# Minibinder designs against an FMN reductase-like protein

The target was the NADPH-dependent FMN reductase-like domain-containing protein from Lachnospiraceae.

Target sequence: MVKGREETDMLGLNFSSRKDGNCGDFLQFLKQQTKQRFVVKWIHDFAFDGCGPCSYECIQGSCLKKDGFSDLMAWMDREEEYFFVMPLYNGNLTSAFYRLLERLSPRLHEEAEERRFWKKTRILLIGNPGHGLECALHTLEGLYRNAGQKPEILVFSAMDYGMKAARDRLIEEKEVRRKLIKAAGEAD

Starting binder: SKEEIEELINEFGPDKPYMKKFLELLRSGEMTEDDARQAKQYLLYHMYTRGYSLEEIREILSGI

Co-folded model of the target and the binder:
């Protein structure tokens, strides 16, 4: 059933190894800026692995792995929009993101589901430019464009403010907050 | 070219953290390979956020 506007749900997913670091700060701020119900989850609260040995049971029926992935999917299936907020580790994407992509295979194998998933997803990357940033951007843009969707990727560099992402709180920067306010408004 | 890179640094803000350092190194000719890698990565970030395509960025930054 179609919900009212106040009942349109957003999921903010924190990919950082630190629950209460910059990614968490960004998600709490986004939650404060949206009028819609905004649920924040930490990906490491869902104990799951990437794909293991199998015979593609997920395509024919359901995945044989019994872990926290099903709980994460229950949350993702109920929410209409996603904010994936991810640190840059050595300038690249986290293993948690790749584990999620692997386990999403039965959904992303279907064209309509793949299109729907990437249409719903906004990505915020936090860190410093590093060796892997260009590769990370190519990977993400490829995923969006393969699904026929315009990339929705924002990058927040601690270097822009003379800061270190591992130690400093980027949310304290006015420019960071302004970019997040804009992102929240576009999602609404 | 070094001239294109200088123009980008001046457009993006030569007083931003690290930009002043990169400009000085570029002008002096004392930029090491490590300095160039750092400059490319920081410039890529600034170019991307301003709407440059990854192909445009690769081409422009190939000069350093």
């Amino acid at each position: 059933m179609v919900k009212g506007r106040e009942e349109t749900d957003m999921l903010g997913l924190n990919f950082s190894s630190r629950k209460d670091g910059n990614c968490g700060d960004f998600l709490q701020f986004l939650k404060q800026q949206t009028k819609q119900r905004f649920v924040v989850k930490w990906i490491h609260d869902f104990a799951f692995d990437g794909c293991g040995p199998c015979s593609y049971e997920c395509i024919q029926g359901s995945c044989l792995k019994k872990d926290g992935f099903s709980d994460l999917m229950a949350w993702m299936d109920r929410e209409e929009e996603y904010f994936f907020v991810m640190p840059l580790y050595n300038g690249n994407l986290t293993s948690a993101f790749y584990r999620l992509l692997e386990r999403l295979s039965p959904r992303l194998h279907e064209e309509a589901e793949e299109r729907r998933f990437w249409k719903k997803t906004r990505i915020l990357l936090i860190g410093n430019p590093g060796h892997g940033l260009e590769c990370a951007l190519h990977t993400l843009e490829g995923l969006y464009r393969n699904a026929g969707q315009k990339p929705e990727i924002l990058v927040f560099s601690a270097m822009d403010y003379g800061m270190k992402a591992a130690r400093d709180r980027l949310i304290e920067e006015k420019e960071v907050r302004r970019k997040l306010i804009k992102a929240a408004g576009e999602a609404d | 070219s070094k001239e294109e890179i200088e123009e980008l640094i001046n457009e993006f803000g030569p007083d931003k953290p690290y930009m002043k350092k990169f400009l000085e190194l570029l002008r002096s000719g004392e930029m090491t390979e490590d300095d160039a890698r750092q400059a490319k990565q920081y410039l890529l970030y600034h170019m991307y956020t301003r709407g440059y395509s990854l192909e445009e960025i690769r081409e422009i930054l190939s000069g350093i």

All structures and shifts in binding described here came from a model's predictions for each variant, and none was measured.

## Design 1: K16H and L54T

K16H and L54T sent computed binding far below that of the starting binder. Binder L54, on helix 4, had rested against target L137, H138 and E141, while K16, in a loop, only grazed target D160. The variant could not be placed reliably on the target. Threonine is shorter and more polar than leucine and probably covered that patch poorly, though neither change was tested alone.

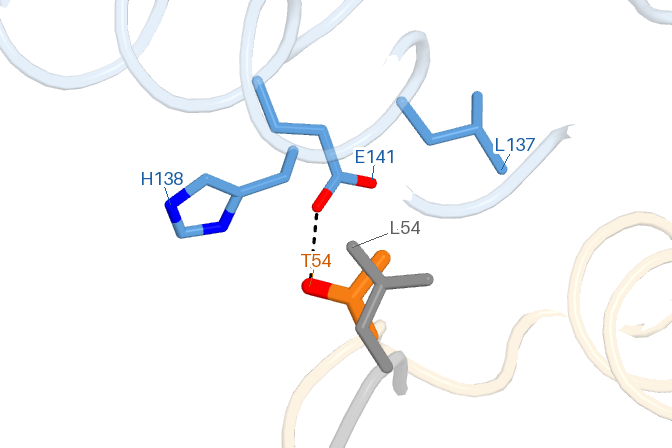
L54T beside target L137, H138 and E141, with the old side chain in gray, the new one in orange and target residues in blue. Dashes in these pictures mark polar contacts in a single prediction; the description keeps to bonds found in a majority of the models.

## Design 2: L25K and D34E

With L25K on helix 2 and D34E on helix 3, computed binding stayed about level. Neither position made a lasting contact with the target before or after, which probably explains the tolerance. Some contacts shifted elsewhere, and the starting binder remained the current lead.

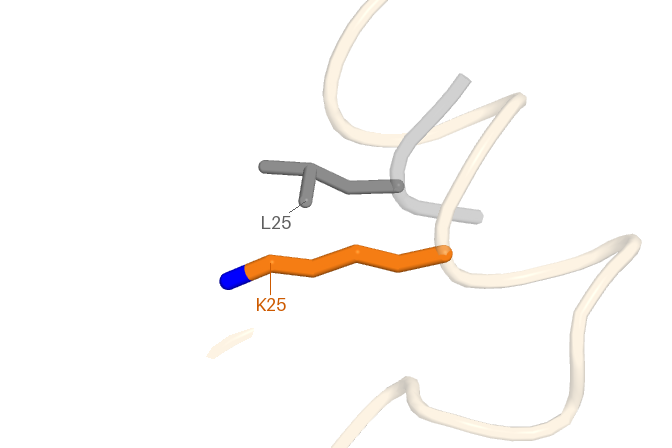
L25K, with no target residue near enough to be drawn.

## Design 3: Y45Q and Y48N

Y45Q and Y48N, both on helix 3, drove computed binding steeply down. Binder Y45 had lain against target P129, V155, S157 and D160, with a hydrogen bond to D160. Binder Y48 had covered target L137 and hydrogen-bonded to E141. No dependable binding pose emerged for the variant. The amides could still form hydrogen bonds, so the likely loss was the broad packing surface of one or both rings.

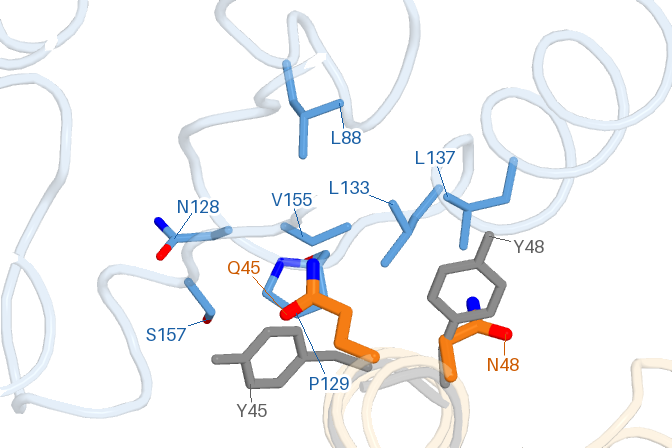
Y45Q and Y48N laid onto the earlier design's pose, near target residues including P129, L133, L137, V155 and S157.

## Design 4: P17L and Y45H

After P17L and Y45H, computed binding went far down. Binder P17, on helix 2, had touched target D160, which also hydrogen-bonded to binder Y45. The variant's position on the target was uncertain, leaving no new contacts to interpret. Histidine may have been too small and polar to stand in for tyrosine, but replacing the proline could also have altered the local backbone.

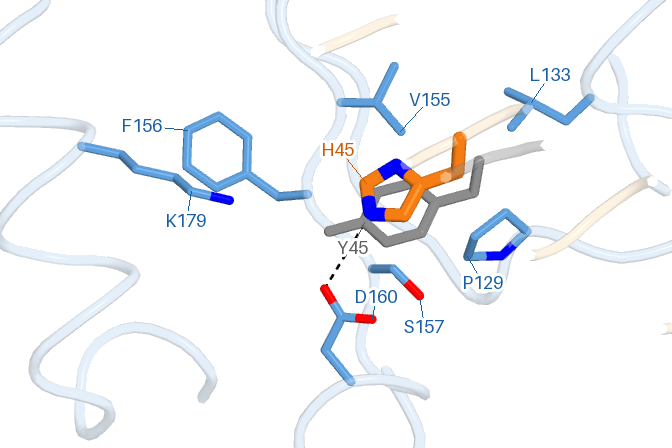
Y45H among target residues including P129, V155, S157 and D160.

## Design 5: Y48W

Y48W alone raised computed binding greatly. Like tyrosine, tryptophan lay against target L137 and hydrogen-bonded to E141, but it also reached I153 and V155 on a target strand. The larger indole apparently filled the nonpolar space between helix and strand while retaining a hydrogen-bond donor. Elsewhere, binder F22 gained contact with target M159, and binder Q38 with target G130. This design became the current lead.

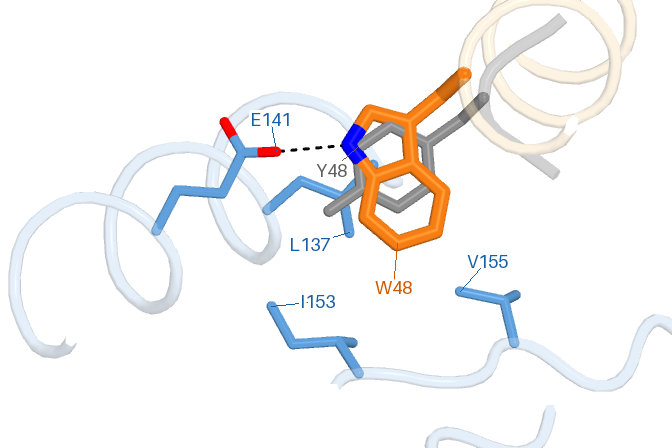
Y48W with target L137, E141, I153 and V155.

## Design 6: Q38R and W48Y

Combining Q38R with the reversal W48Y brought computed binding sharply down from the current lead. Tyrosine kept its contacts with target L137 and E141 but no longer reached I153 or V155. On the same binder helix, R38 lost the contact that glutamine had made with target G130. Design 5 suggests that removing the indole could explain much of the drop, leaving the arginine's share unknown.

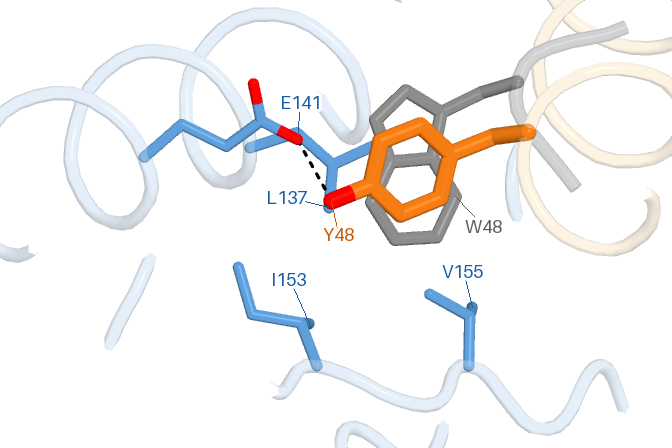
W48Y with target L137, E141, I153 and V155.

## Design 7: Y42M and R58H

Y42M and R58H together produced a large fall in computed binding. Binder Y42, on helix 3, had touched target M159 and hydrogen-bonded to D160. Methionine contacted target P129 and M159 but had no hydroxyl to offer the aspartate. On helix 4, H58 replaced the arginine's salt bridge to target E134 with packing and a hydrogen bond. Either altered contact with an acidic residue could have been costly.

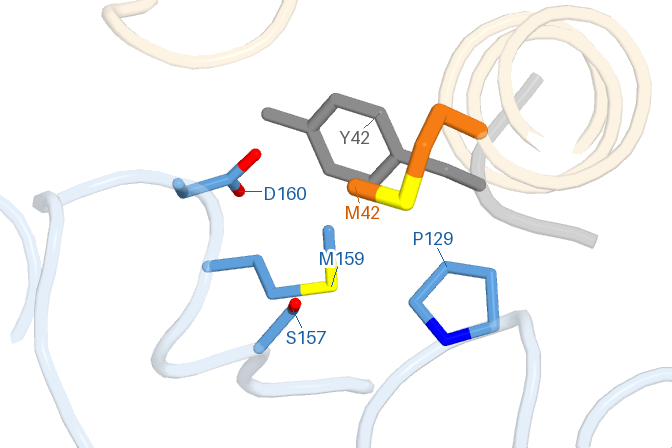
Y42M near target P129, S157, M159 and D160.

## Design 8: Y42I

With Y42I as the only change, computed binding went down sharply. Isoleucine touched target G130 and M159, but the hydrogen bond to D160 disappeared, as did several binder contacts elsewhere. Both nonpolar replacements at binder position 42 had kept contact with target M159, so that contact alone seemed insufficient. The site probably favored a ring carrying a hydroxyl.

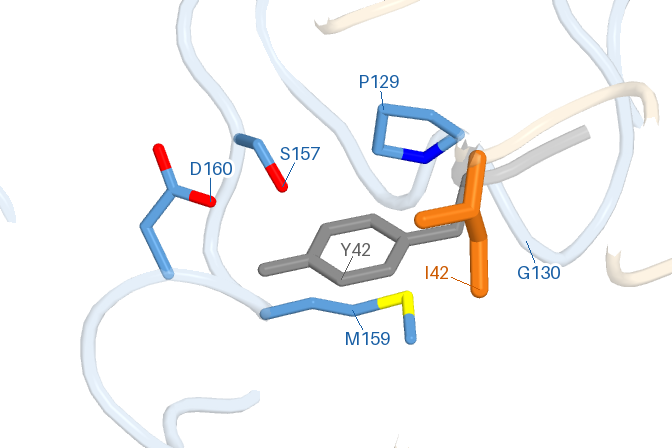
Y42I near target P129, G130, S157, M159 and D160.

## Design 9: Y18E and F22A

The helix 2 changes Y18E and F22A lowered computed binding by a wide margin. Binder Y18 had contacted target M159 and G162, whereas glutamate reached only M159. Alanine at binder position 22 lost the phenylalanine's contact with target M159 altogether. Less aromatic cover for the methionine may have mattered, as may a new negative charge near target D160.

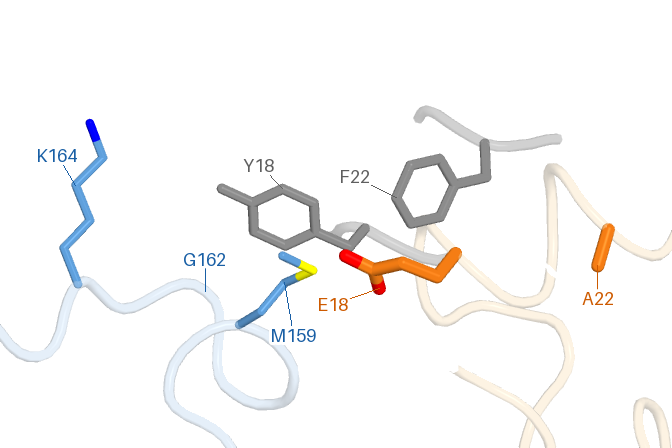
Y18E and F22A with target M159, G162 and K164.

## Design 10: Q38Y and Q41Y

When Q38Y and Q41Y were placed on helix 3, computed binding dropped far below the current lead. Binder Q41 had fitted against target G130 and G132 and hydrogen-bonded to the backbone of L133. Its replacement touched target P129, G130 and H131 without that bond, and binder Y38 lost contact with target G130. Rigid rings may have suited this glycine-rich stretch less well than flexible glutamines.

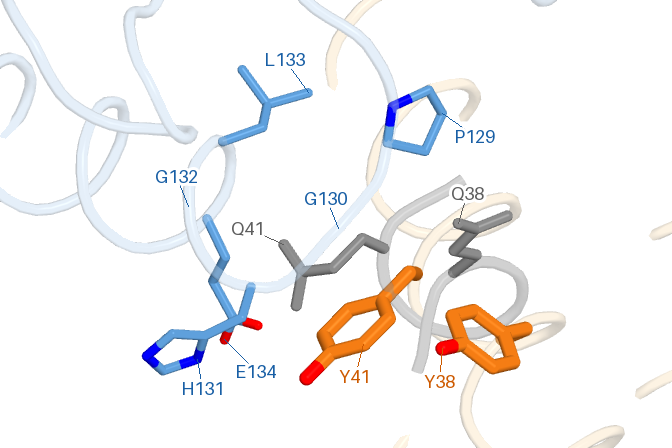
Q41Y and Q38Y beside the target stretch from P129 to E134.

## Design 11: T49N and R58Y

T49N and R58Y moved computed binding up. Binder T49, on helix 3, had made no consistent target contact, but asparagine lay against target L154 and V155 and hydrogen-bonded to the V155 backbone. An amide is well suited to pairing with exposed strand backbone. Binder Y58 exchanged the salt bridge for hydrogen bonds to target E134 and H138, and also leaned on H138. This design could not separate the two effects, and both changes joined W48 in the current lead.

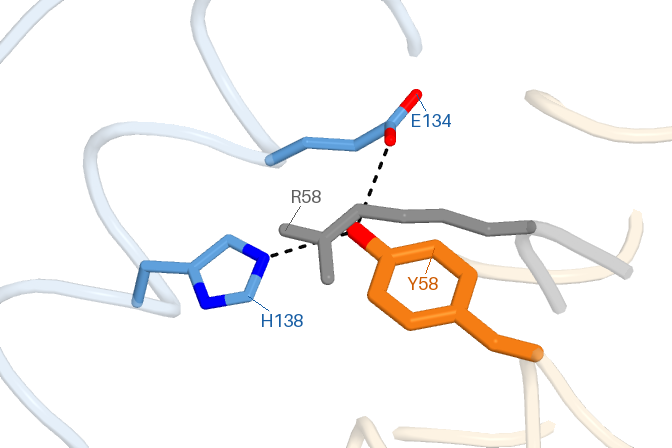
R58Y with target E134 and H138.

## Design 12: K16Y and Y45Q

Pairing K16Y with Y45Q took computed binding a long way down. Binder Y16 touched target D160, Y161 and E175, with a hydrogen bond to E175 in place of the lysine's salt bridge. Binder Q45 still touched target P129 and V155 and hydrogen-bonded to S157, but it lost D160 entirely. Suspicion fell on Y45Q, since designs 3 and 4 had also fared badly without this tyrosine, although each included a second change.

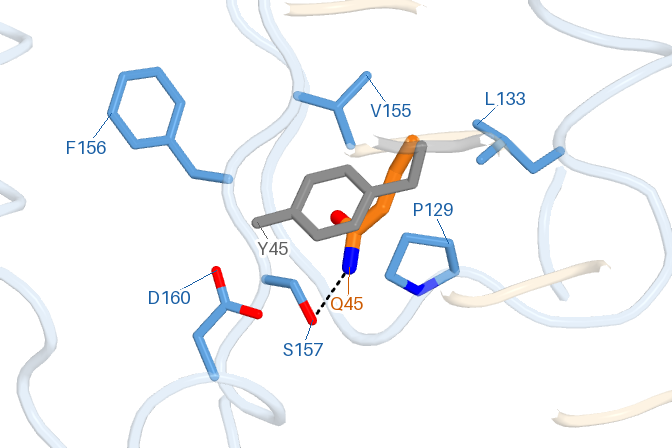
Y45Q among target residues including P129, V155, S157 and D160.

## Design 13: K2L and K16Y

With K2L and K16Y, computed binding went up. Binder position 2, on helix 1, had no stable target contact with either side chain. Binder Y16 kept the contact with target D160 and both packed against and hydrogen-bonded to E175, which may have outweighed the lost salt bridge. K16Y was thus the likelier contributor, though it was not isolated, and the result further implicated Y45Q in design 12. Both changes were carried into the current lead.

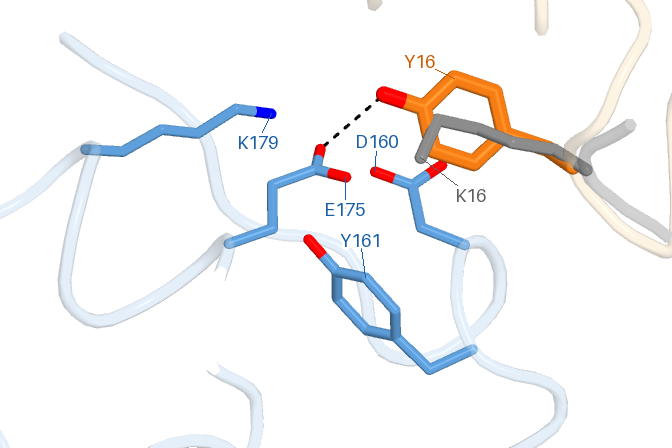
K16Y near target D160, Y161, E175 and K179.

## Design 14: N49T

The single reversal N49T cut computed binding heavily. Threonine lost the contacts with target L154 and V155, including the backbone hydrogen bond, and neighboring binder W48 rearranged its contacts. This isolated the value of N49 in the current lead. Threonine can also form hydrogen bonds, but its short, branched side chain probably could not reach the strand.

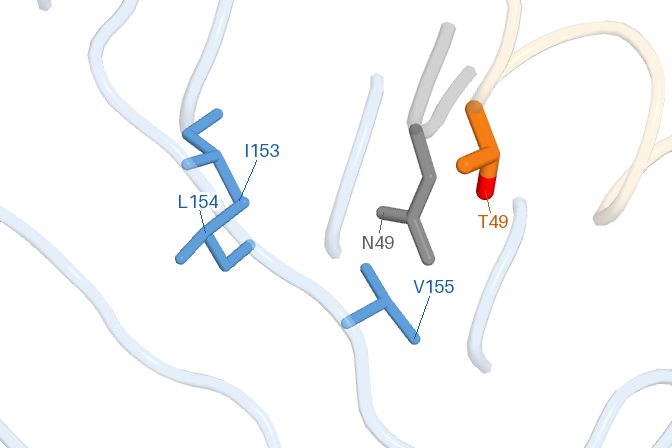
N49T beside target I153, L154 and V155.

## Design 15: Y18K and M19N

Y18K and M19N, on helix 2, pushed computed binding far down. Binder K18 still touched target M159, and binder position 19 had no regular target contact in either form, so the direct contacts explained little. Nearby, binder Y16 lost its hold on target E175. Designs with either charge at binder position 18 had now fallen, hinting that the ring mattered, though M19N could also have disturbed the helix.

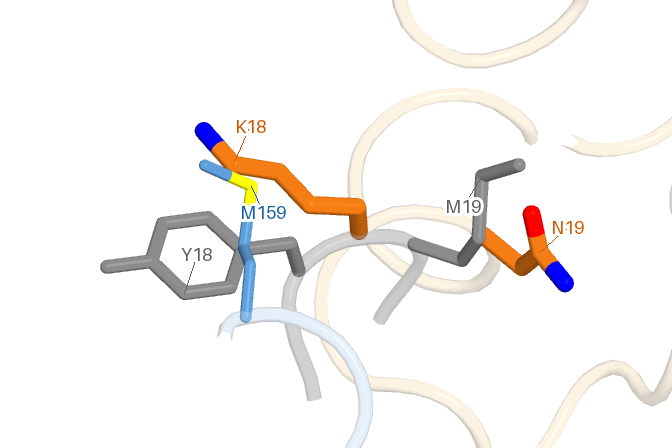
Y18K and M19N with target M159.

## Design 16: F22Y and Y58R

F22Y and Y58R left computed binding essentially unchanged, and neither was kept. Binder F22 had already lost its contact with target M159 in design 11, and tyrosine made no lasting contact either. Binder R58 restored the salt bridge to target E134 and gave up H138. Arginine and tyrosine appeared comparable here, which pointed to T49N as the main source of the gain in design 11.

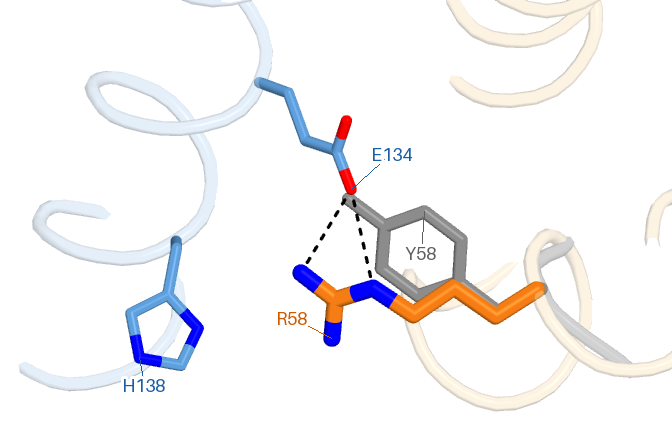
Y58R with target E134 and H138.

## K2L, K16Y, Y48W, T49N and R58Y together

Design 13 was the best overall. Its computed binding was far above that of the starting binder, and its interface was predicted with confidence.

Final binder: SLEEIEELINEFGPDYPYMKKFLELLRSGEMTEDDARQAKQYLLYHMWNRGYSLEEIYEILSGI

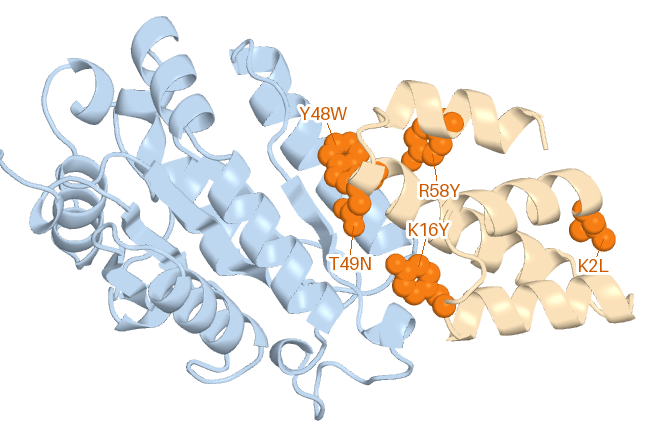
The whole final complex, with the target in pale blue, the binder in pale orange and side chains that differ from the start as orange spheres.

The predictions favored an interface built around binder helix 3. The clearest preferences were tryptophan at 48, spanning target L137 and the strand at I153; asparagine at 49, bonding to the backbone of target V155; and tyrosine at 42, covering target M159 while bonding to D160. Paired changes also supported tyrosine at 45, against target P129, V155, S157 and D160.

Around that core, with less certainty, the predictions favored tyrosine at binder position 16 near target E175, an aromatic ring at 18 beside target M159, glutamine at 41 by target G130, and leucine at 54 against target L137 and H138. Either arginine or tyrosine at 58 served to reach target E134. The results argued against replacing the central aromatic residues with smaller side chains, giving up hydrogen bonds to target D160, or shortening binder N49. More tentatively, they disfavored a charge at binder position 18 and bulky rings at 38 and 41.